Interviewer: The target is a glutaredoxin from Myxococcales, with this sequence: MSASIVVYRTRFCPYCIRANFLLKGKGVPFEEIDVSGDLERRAWLREATGQHTVPQIFINDRSIGGYSELSALDRSGQLDRLLAEEPQR

The binder is a nanobody, starting from this sequence: EVQLVESGGGLVQPGRSLTLSCAASGFTVESYPMGWYRQAPGKQRELVAAIFMGLIRYADSVKGRFTISRDNAKNSIYLQMNSLRPEDTALYYCARSKGFFNLRGLAVWGQGTQVTVSS

The predicted pose of the binder on its target:
Amino acid sequence: MSASIVVYRTRFCPYCIRANFLLKGKGVPFEEIDVSGDLERRAWLREATGQHTVPQIFINDRSIGGYSELSALDRSGQLDRLLAEEPQR
Amino acid sequence: EVQLVESGGGLVQPGRSLTLSCAASGFTVESYPMGWYRQAPGKQRELVAAIFMGLIRYADSVKGRFTISRDNAKNSIYLQMNSLRPEDTALYYCARSKGFFNLRGLAVWGQGTQVTVSS
């Protein structure tokens, strides 16, 4: 019973690298999806998240935003609580 | 079942304050992005404020005047509306979403509570 984590990213993305390091530091599995040059998937991502940028991070199918939001949740200890929750259907 | 029930709307004079409440059942409000939206007659529904865990954001038009908050023990969110203006007149909705920055198409909505600001 672990959180589902998906990170949408591009190839040359410093904040995507930082998001990766942060999540690796938590010791949890996560998926990265490279959307470089994928106009269709980027359009979907914009609709799903309301933002144009990467990284875009989903935890248990909830869009939390990018690195700034991930980092803020981590600094406050709230990320650990979110990662420990069972997905609600 | 997932339900959201808004309350606290009313008729008020410009410059006055109101507090909206949204009681949730069927899920834990802390676990989802939650928000307040409003819709004036003939206009599209627009975000007012969103909260998720410790993350909070506001529409530019309400920054400094409105405050969103959450009470996990009561499984509720609130919107404190200060310095109300006639252009704040709208039906206000509470929503649970799957996205902190965009909630379209994936939200569960309450029935709304009317706020009318007029002299």

Where do they meet?

Designer: The site centres on the target's strand from R62 to G65, flanked by helices carrying E47 to T49 on one side and E69, L73, Q78 and L82 on the other. Both chains are numbered sequentially, with no antibody scheme. All structures and outcomes here are computed predictions, not measurements.

Interviewer: Would F to L at position 52, with F to I at position 100, leave the nanobody binding any differently?

Designer: No, essentially no differently in the prediction, so the starting design stays. In CDR2, the smaller L52 still touches target I64 but loses L82. In CDR3, I100 keeps both the backbone hydrogen bond with target S63 and the contact with I64. Binder R104 also gains a salt bridge to target E47.

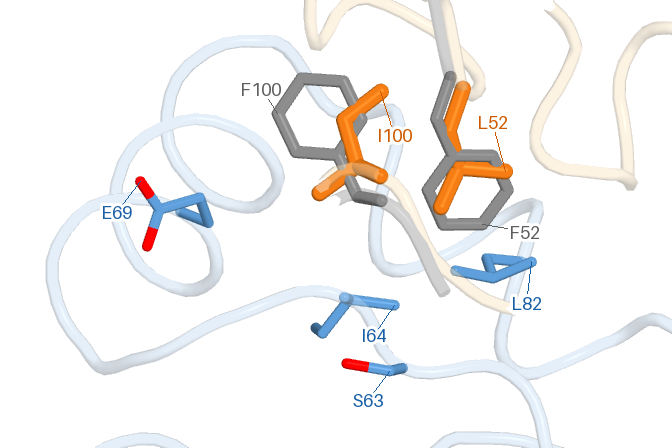
F to L at position 52 and F to I at position 100, old side chains gray and new orange, with target S63, I64, E69 and L82 blue. These views use one predicted model apiece and draw its polar contacts as dashes; the text goes by what most predictions agree on, which may be fewer bonds.

Interviewer: Is binding impaired by G to A at position 99?

Designer: Not at all; predicted binding is enhanced, making this the best design so far. The CDR3 glycine only grazes target S63, while alanine also brushes A48 and T49. Its methyl may fill a small gap or steady the loop, although binder N102 loses a backbone hydrogen bond with target T49.

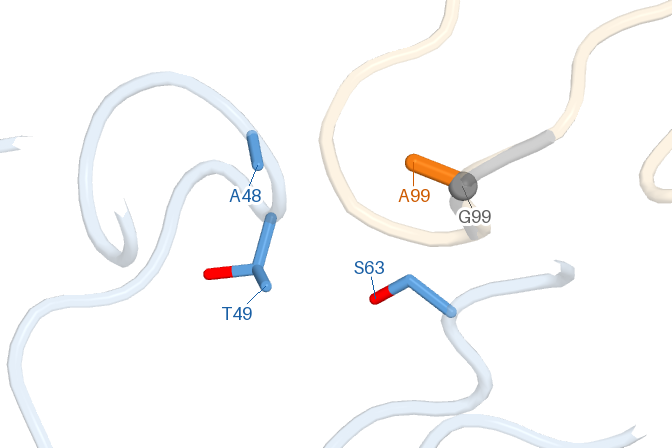
G to A at position 99, beside target A48, T49 and S63.

Interviewer: Does Y to W at position 32 strengthen the binder's hold?

Designer: No, modelled binding stays roughly where it was, and the change is dropped. Both rings at this CDR1 position lie against target R62 and Q88. Tryptophan also reaches R89, without evident benefit.

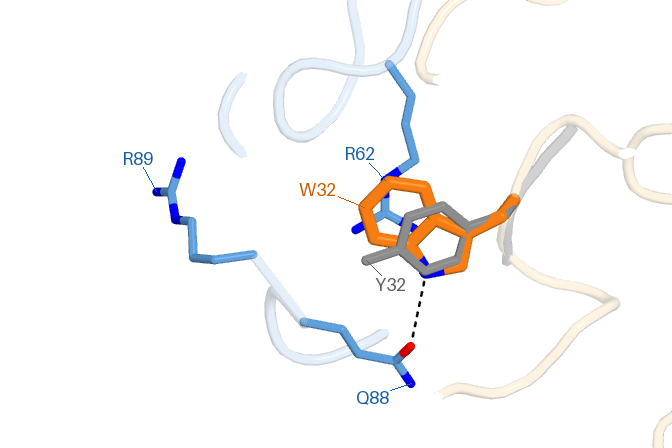
Y to W at position 32, beside target R62, Q88 and R89.

Interviewer: How would F to L at position 100 change the interaction?

Designer: It is predicted to weaken it, so F100 stays. Leucine keeps the backbone bond with target S63 but loses I64. Isoleucine retains that contact in the first trial, suggesting that reaching I64 matters more than simply being hydrophobic.

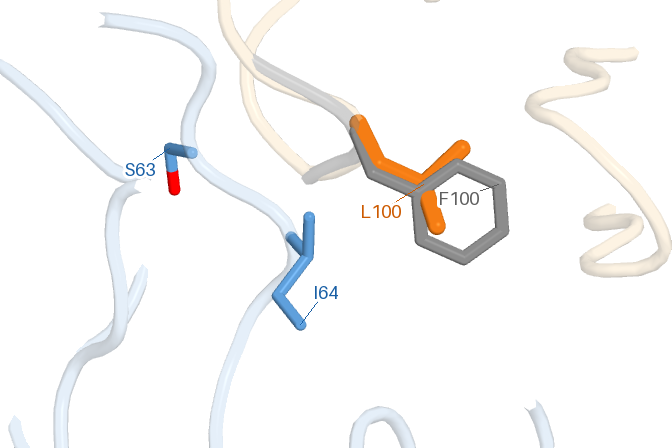
F to L at position 100, beside target S63 and I64.

Interviewer: Say what N to T at position 102 does to the interaction.

Designer: It loosens the computed interaction, so N102 stays. This CDR3 asparagine hydrogen-bonds to the backbone of target E47, whereas the shorter threonine rests against T49 and G50. Binder M53 also loses target L73. Binder R104 gains packing and a salt bridge with target E47, apparently too little to compensate.

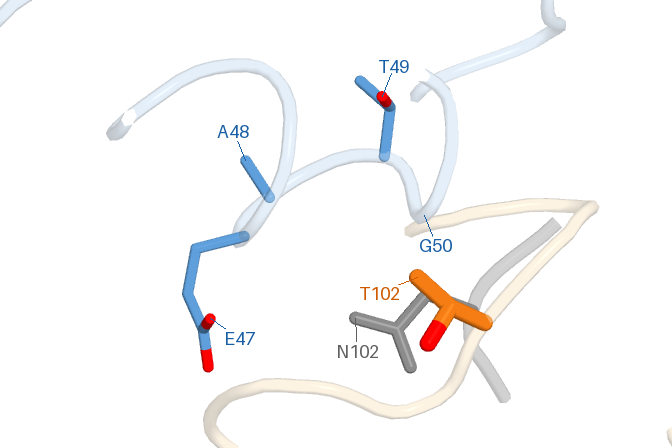
N to T at position 102, beside target E47 through G50.

Interviewer: Would L to R at position 55, with F to K at position 100, make it bind any differently?

Designer: Yes, far more weakly by prediction, and neither is kept. L55 in CDR2 normally lies against target E69 and L73, and F100 against I64. The variant has no reliable placement. Putting charges into these packed spots may be costly, but their effects can't be separated.

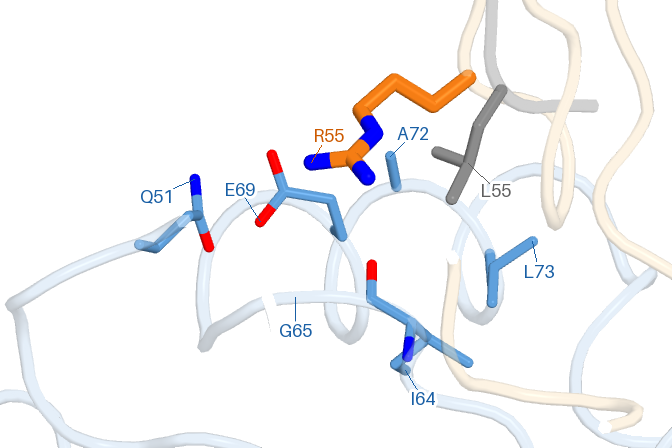
L to R at position 55, overlaid on the earlier design's pose near target E69, A72 and L73.

Interviewer: Is binding impaired by L to W at position 55 with K to Q at position 98?

Designer: Yes, predicted binding is severely impaired, and both are dropped. The binder's position becomes uncertain, so new contacts can't be read. K98 in CDR3 bonds to target S63 through its backbone, which glutamine could also do. That casts suspicion on the bulky tryptophan beside target E69 and L73, without isolating it.

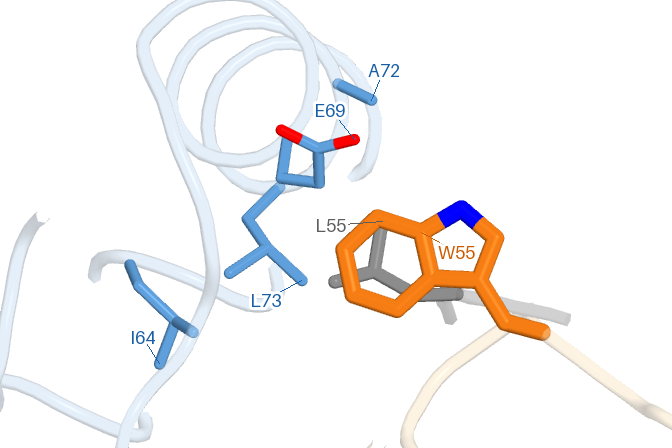
L to W at position 55, near target I64, E69, A72 and L73.

Interviewer: Does G to T at position 54, with F to Y at position 100, strengthen the hold?

Designer: No, modelled binding gets much weaker, and neither is kept. G54 in CDR2 skims target L73 and Q78; threonine hydrogen-bonds to S76 and sits against it and Q78. Binder Y100 keeps the backbone bond with target S63 but loses I64. That echoes leucine at position 100, though either change could be responsible.

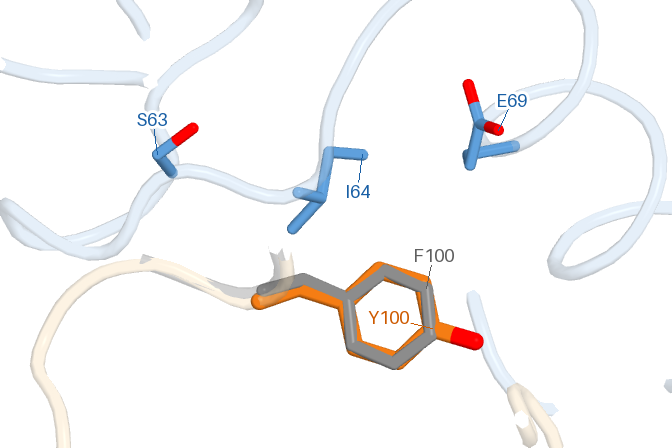
F to Y at position 100, beside target S63, I64 and E69.

Interviewer: How would L to H at position 55 alone change the interaction?

Designer: It is expected to weaken it greatly, so L55 stays. No dependable binding arrangement emerges. A flat, polar ring probably substitutes poorly for leucine against target L73 and the carbon stretch of E69.

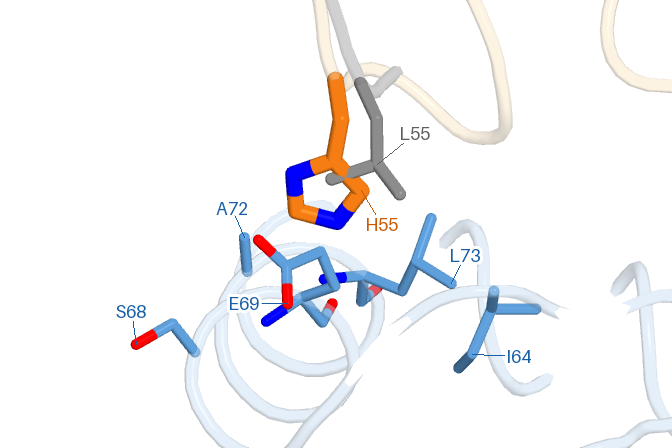
L to H at position 55, overlaid on the earlier design's pose near target E69, A72 and L73.

Interviewer: Say what A to I at position 99 does.

Designer: It sharply loosens the predicted interaction, and A99 stays. Alanine's light contacts with target A48, T49 and S63 give way to an uncertain pose. Since alanine beats both glycine and isoleucine, there seems to be room for a methyl but little more.

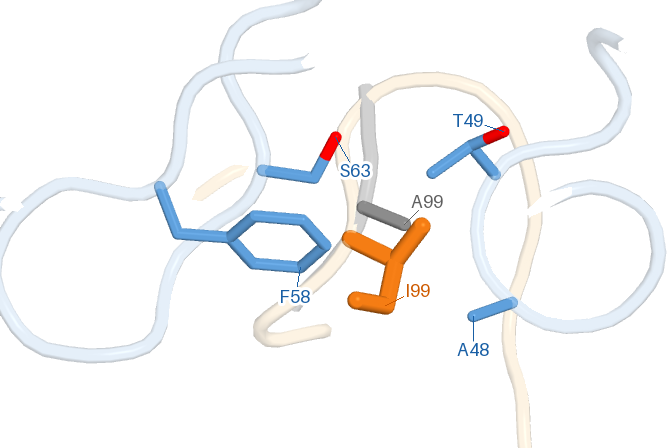
A to I at position 99, near target A48, T49, F58 and S63.

Interviewer: Would Y to R at position 32, with K to V at position 98, leave it binding any differently?

Designer: Yes, more weakly as modelled, so both are dropped. R32 still touches target R62 but loses Q88, and brings two positive charges close together. V98 keeps the backbone bond with target S63, while binder S31 loses its hydrogen bond to target E85. Repulsion is a plausible cause, but isn't isolated.

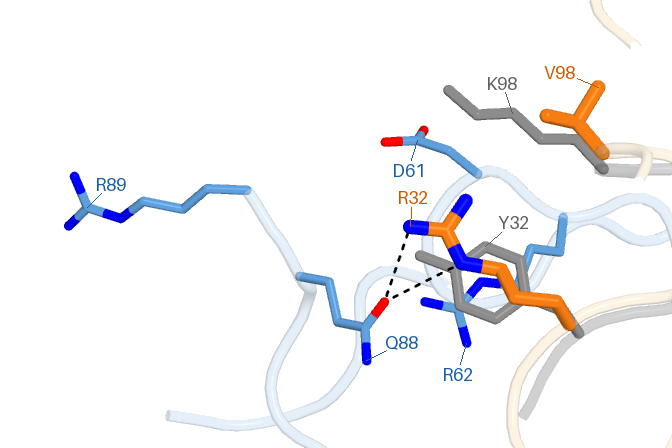
Y to R at position 32 and K to V at position 98, with target D61, R62, Q88 and R89.

Interviewer: Is binding impaired by L to Y at position 55?

Designer: Yes, heavily in the prediction, so leucine stays. Its packing against target E69 and L73 is again replaced by no trustworthy pose. Arginine, tryptophan, histidine and tyrosine are all bulkier or more polar, suggesting this spot suits a compact aliphatic side chain.

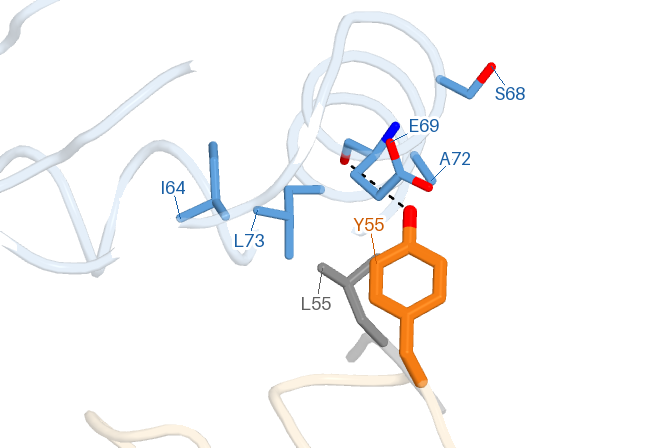
L to Y at position 55, near target E69, A72 and L73.

Interviewer: Does R to L at position 96 strengthen the hold?

Designer: No, computed binding stays about level, and R96 remains. Neither residue at this CDR3 position touches the target consistently. Binder S31 loses its hydrogen bond to target E85, which suggests that bond is dispensable.

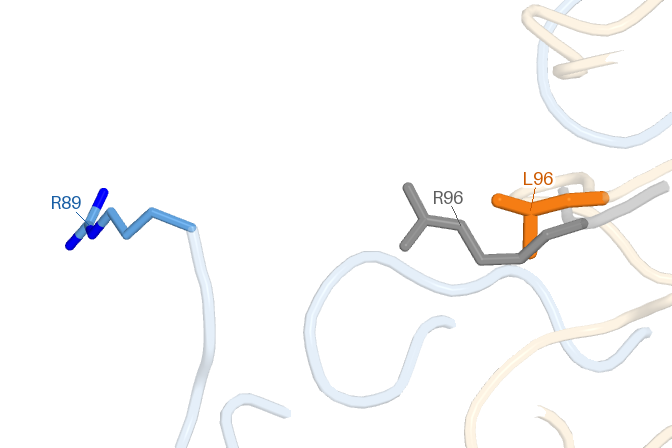
R to L at position 96, with target R89.

Interviewer: How would F to Q at position 27, with Y to W at position 32, change the interaction?

Designer: It is predicted to strengthen it, and both join A99 in the best design so far. In CDR1, F27 makes no lasting contact, whereas Q27 hydrogen-bonds to the backbone of target R89. W32 keeps target R62 but not Q88, and binder S31 gains a hydrogen bond to R62. Tryptophan alone makes little difference, so the gain probably comes from glutamine or the combination.

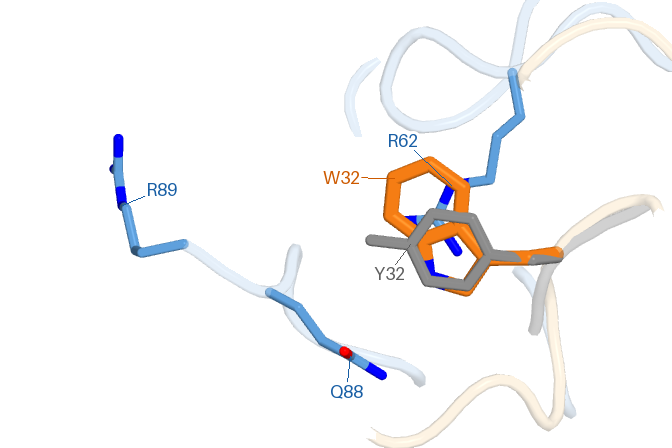
Y to W at position 32, with target R62, Q88 and R89.

Interviewer: Say what T to Q at position 28, with F to V at position 52, does.

Designer: The pair greatly loosens the modelled interaction and is dropped. Beforehand, T28 in CDR1 hydrogen-bonds to target Q88 through backbone and side chain, and F52 rests on target I64. Afterwards the binder can't be placed reliably. Valine may fall short of I64, which leucine still reaches, but the loss of threonine could matter too.

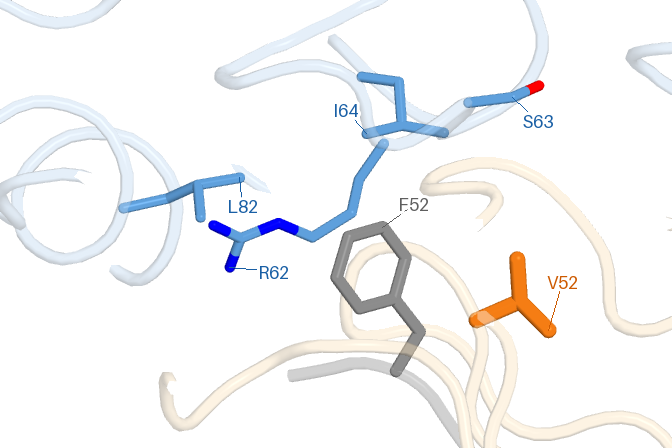
F to V at position 52, overlaid on the earlier design's pose near target R62, S63, I64 and L82.

Interviewer: Would G to Y at position 105 leave it binding any differently from the best design so far?

Designer: Yes, more strongly by prediction, and the change is kept. This CDR3 glycine has no stable target contact, while tyrosine settles against target A48. The added packing plausibly outweighs binder N102 losing contact with target G50.

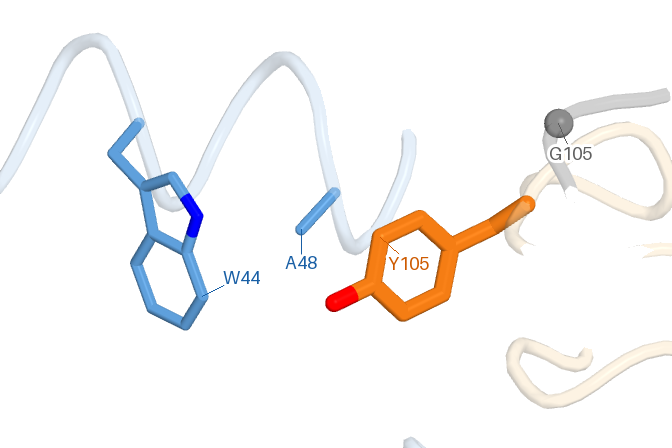
G to Y at position 105, beside target W44 and A48.

Interviewer: Which design is best overall?

Designer: The one combining F to Q at position 27, Y to W at position 32, G to A at position 99 and G to Y at position 105. It is predicted to bind far better than the start, with a confidently modelled interface. Its sequence is: EVQLVESGGGLVQPGRSLTLSCAASGQTVESWPMGWYRQAPGKQRELVAAIFMGLIRYADSVKGRFTISRDNAKNSIYLQMNSLRPEDTALYYCARSKAFFNLRYLAVWGQGTQVTVSS

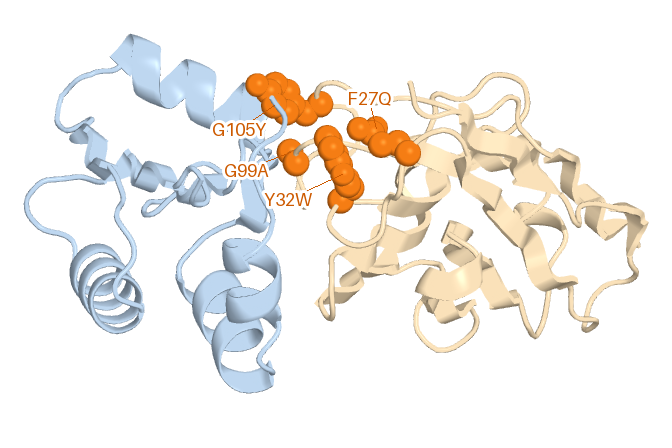
The whole final complex, target pale blue and binder pale orange, with side chains that differ from the start as orange spheres.

Interviewer: What does this target want from a binder?

Designer: The predictions favor backbone pairing from binder positions 98 and 100 to target S63, surrounded by hydrophobic packing. Binder F52 and F100 cover target I64, M53 and L55 meet target L73, and F101 lies across target Q51, G65 and E69. Nearby, they favor a small alanine at 99, asparagine at 102 for target E47's backbone, and tyrosine at 105 against target A48. In CDR1, they favor an aromatic at 32 against target R62, alongside S31 and P33, and glutamine at 27 together with W32, though Q27's hydrogen bond isn't evident in the final complex.

They argue against bulky or polar replacements at 55, a large branched residue at 99, and changes at 100 that lose target I64. Less certainly, because the changes come in pairs, they disfavor a positive charge at 32 and a side chain as short as valine at 52.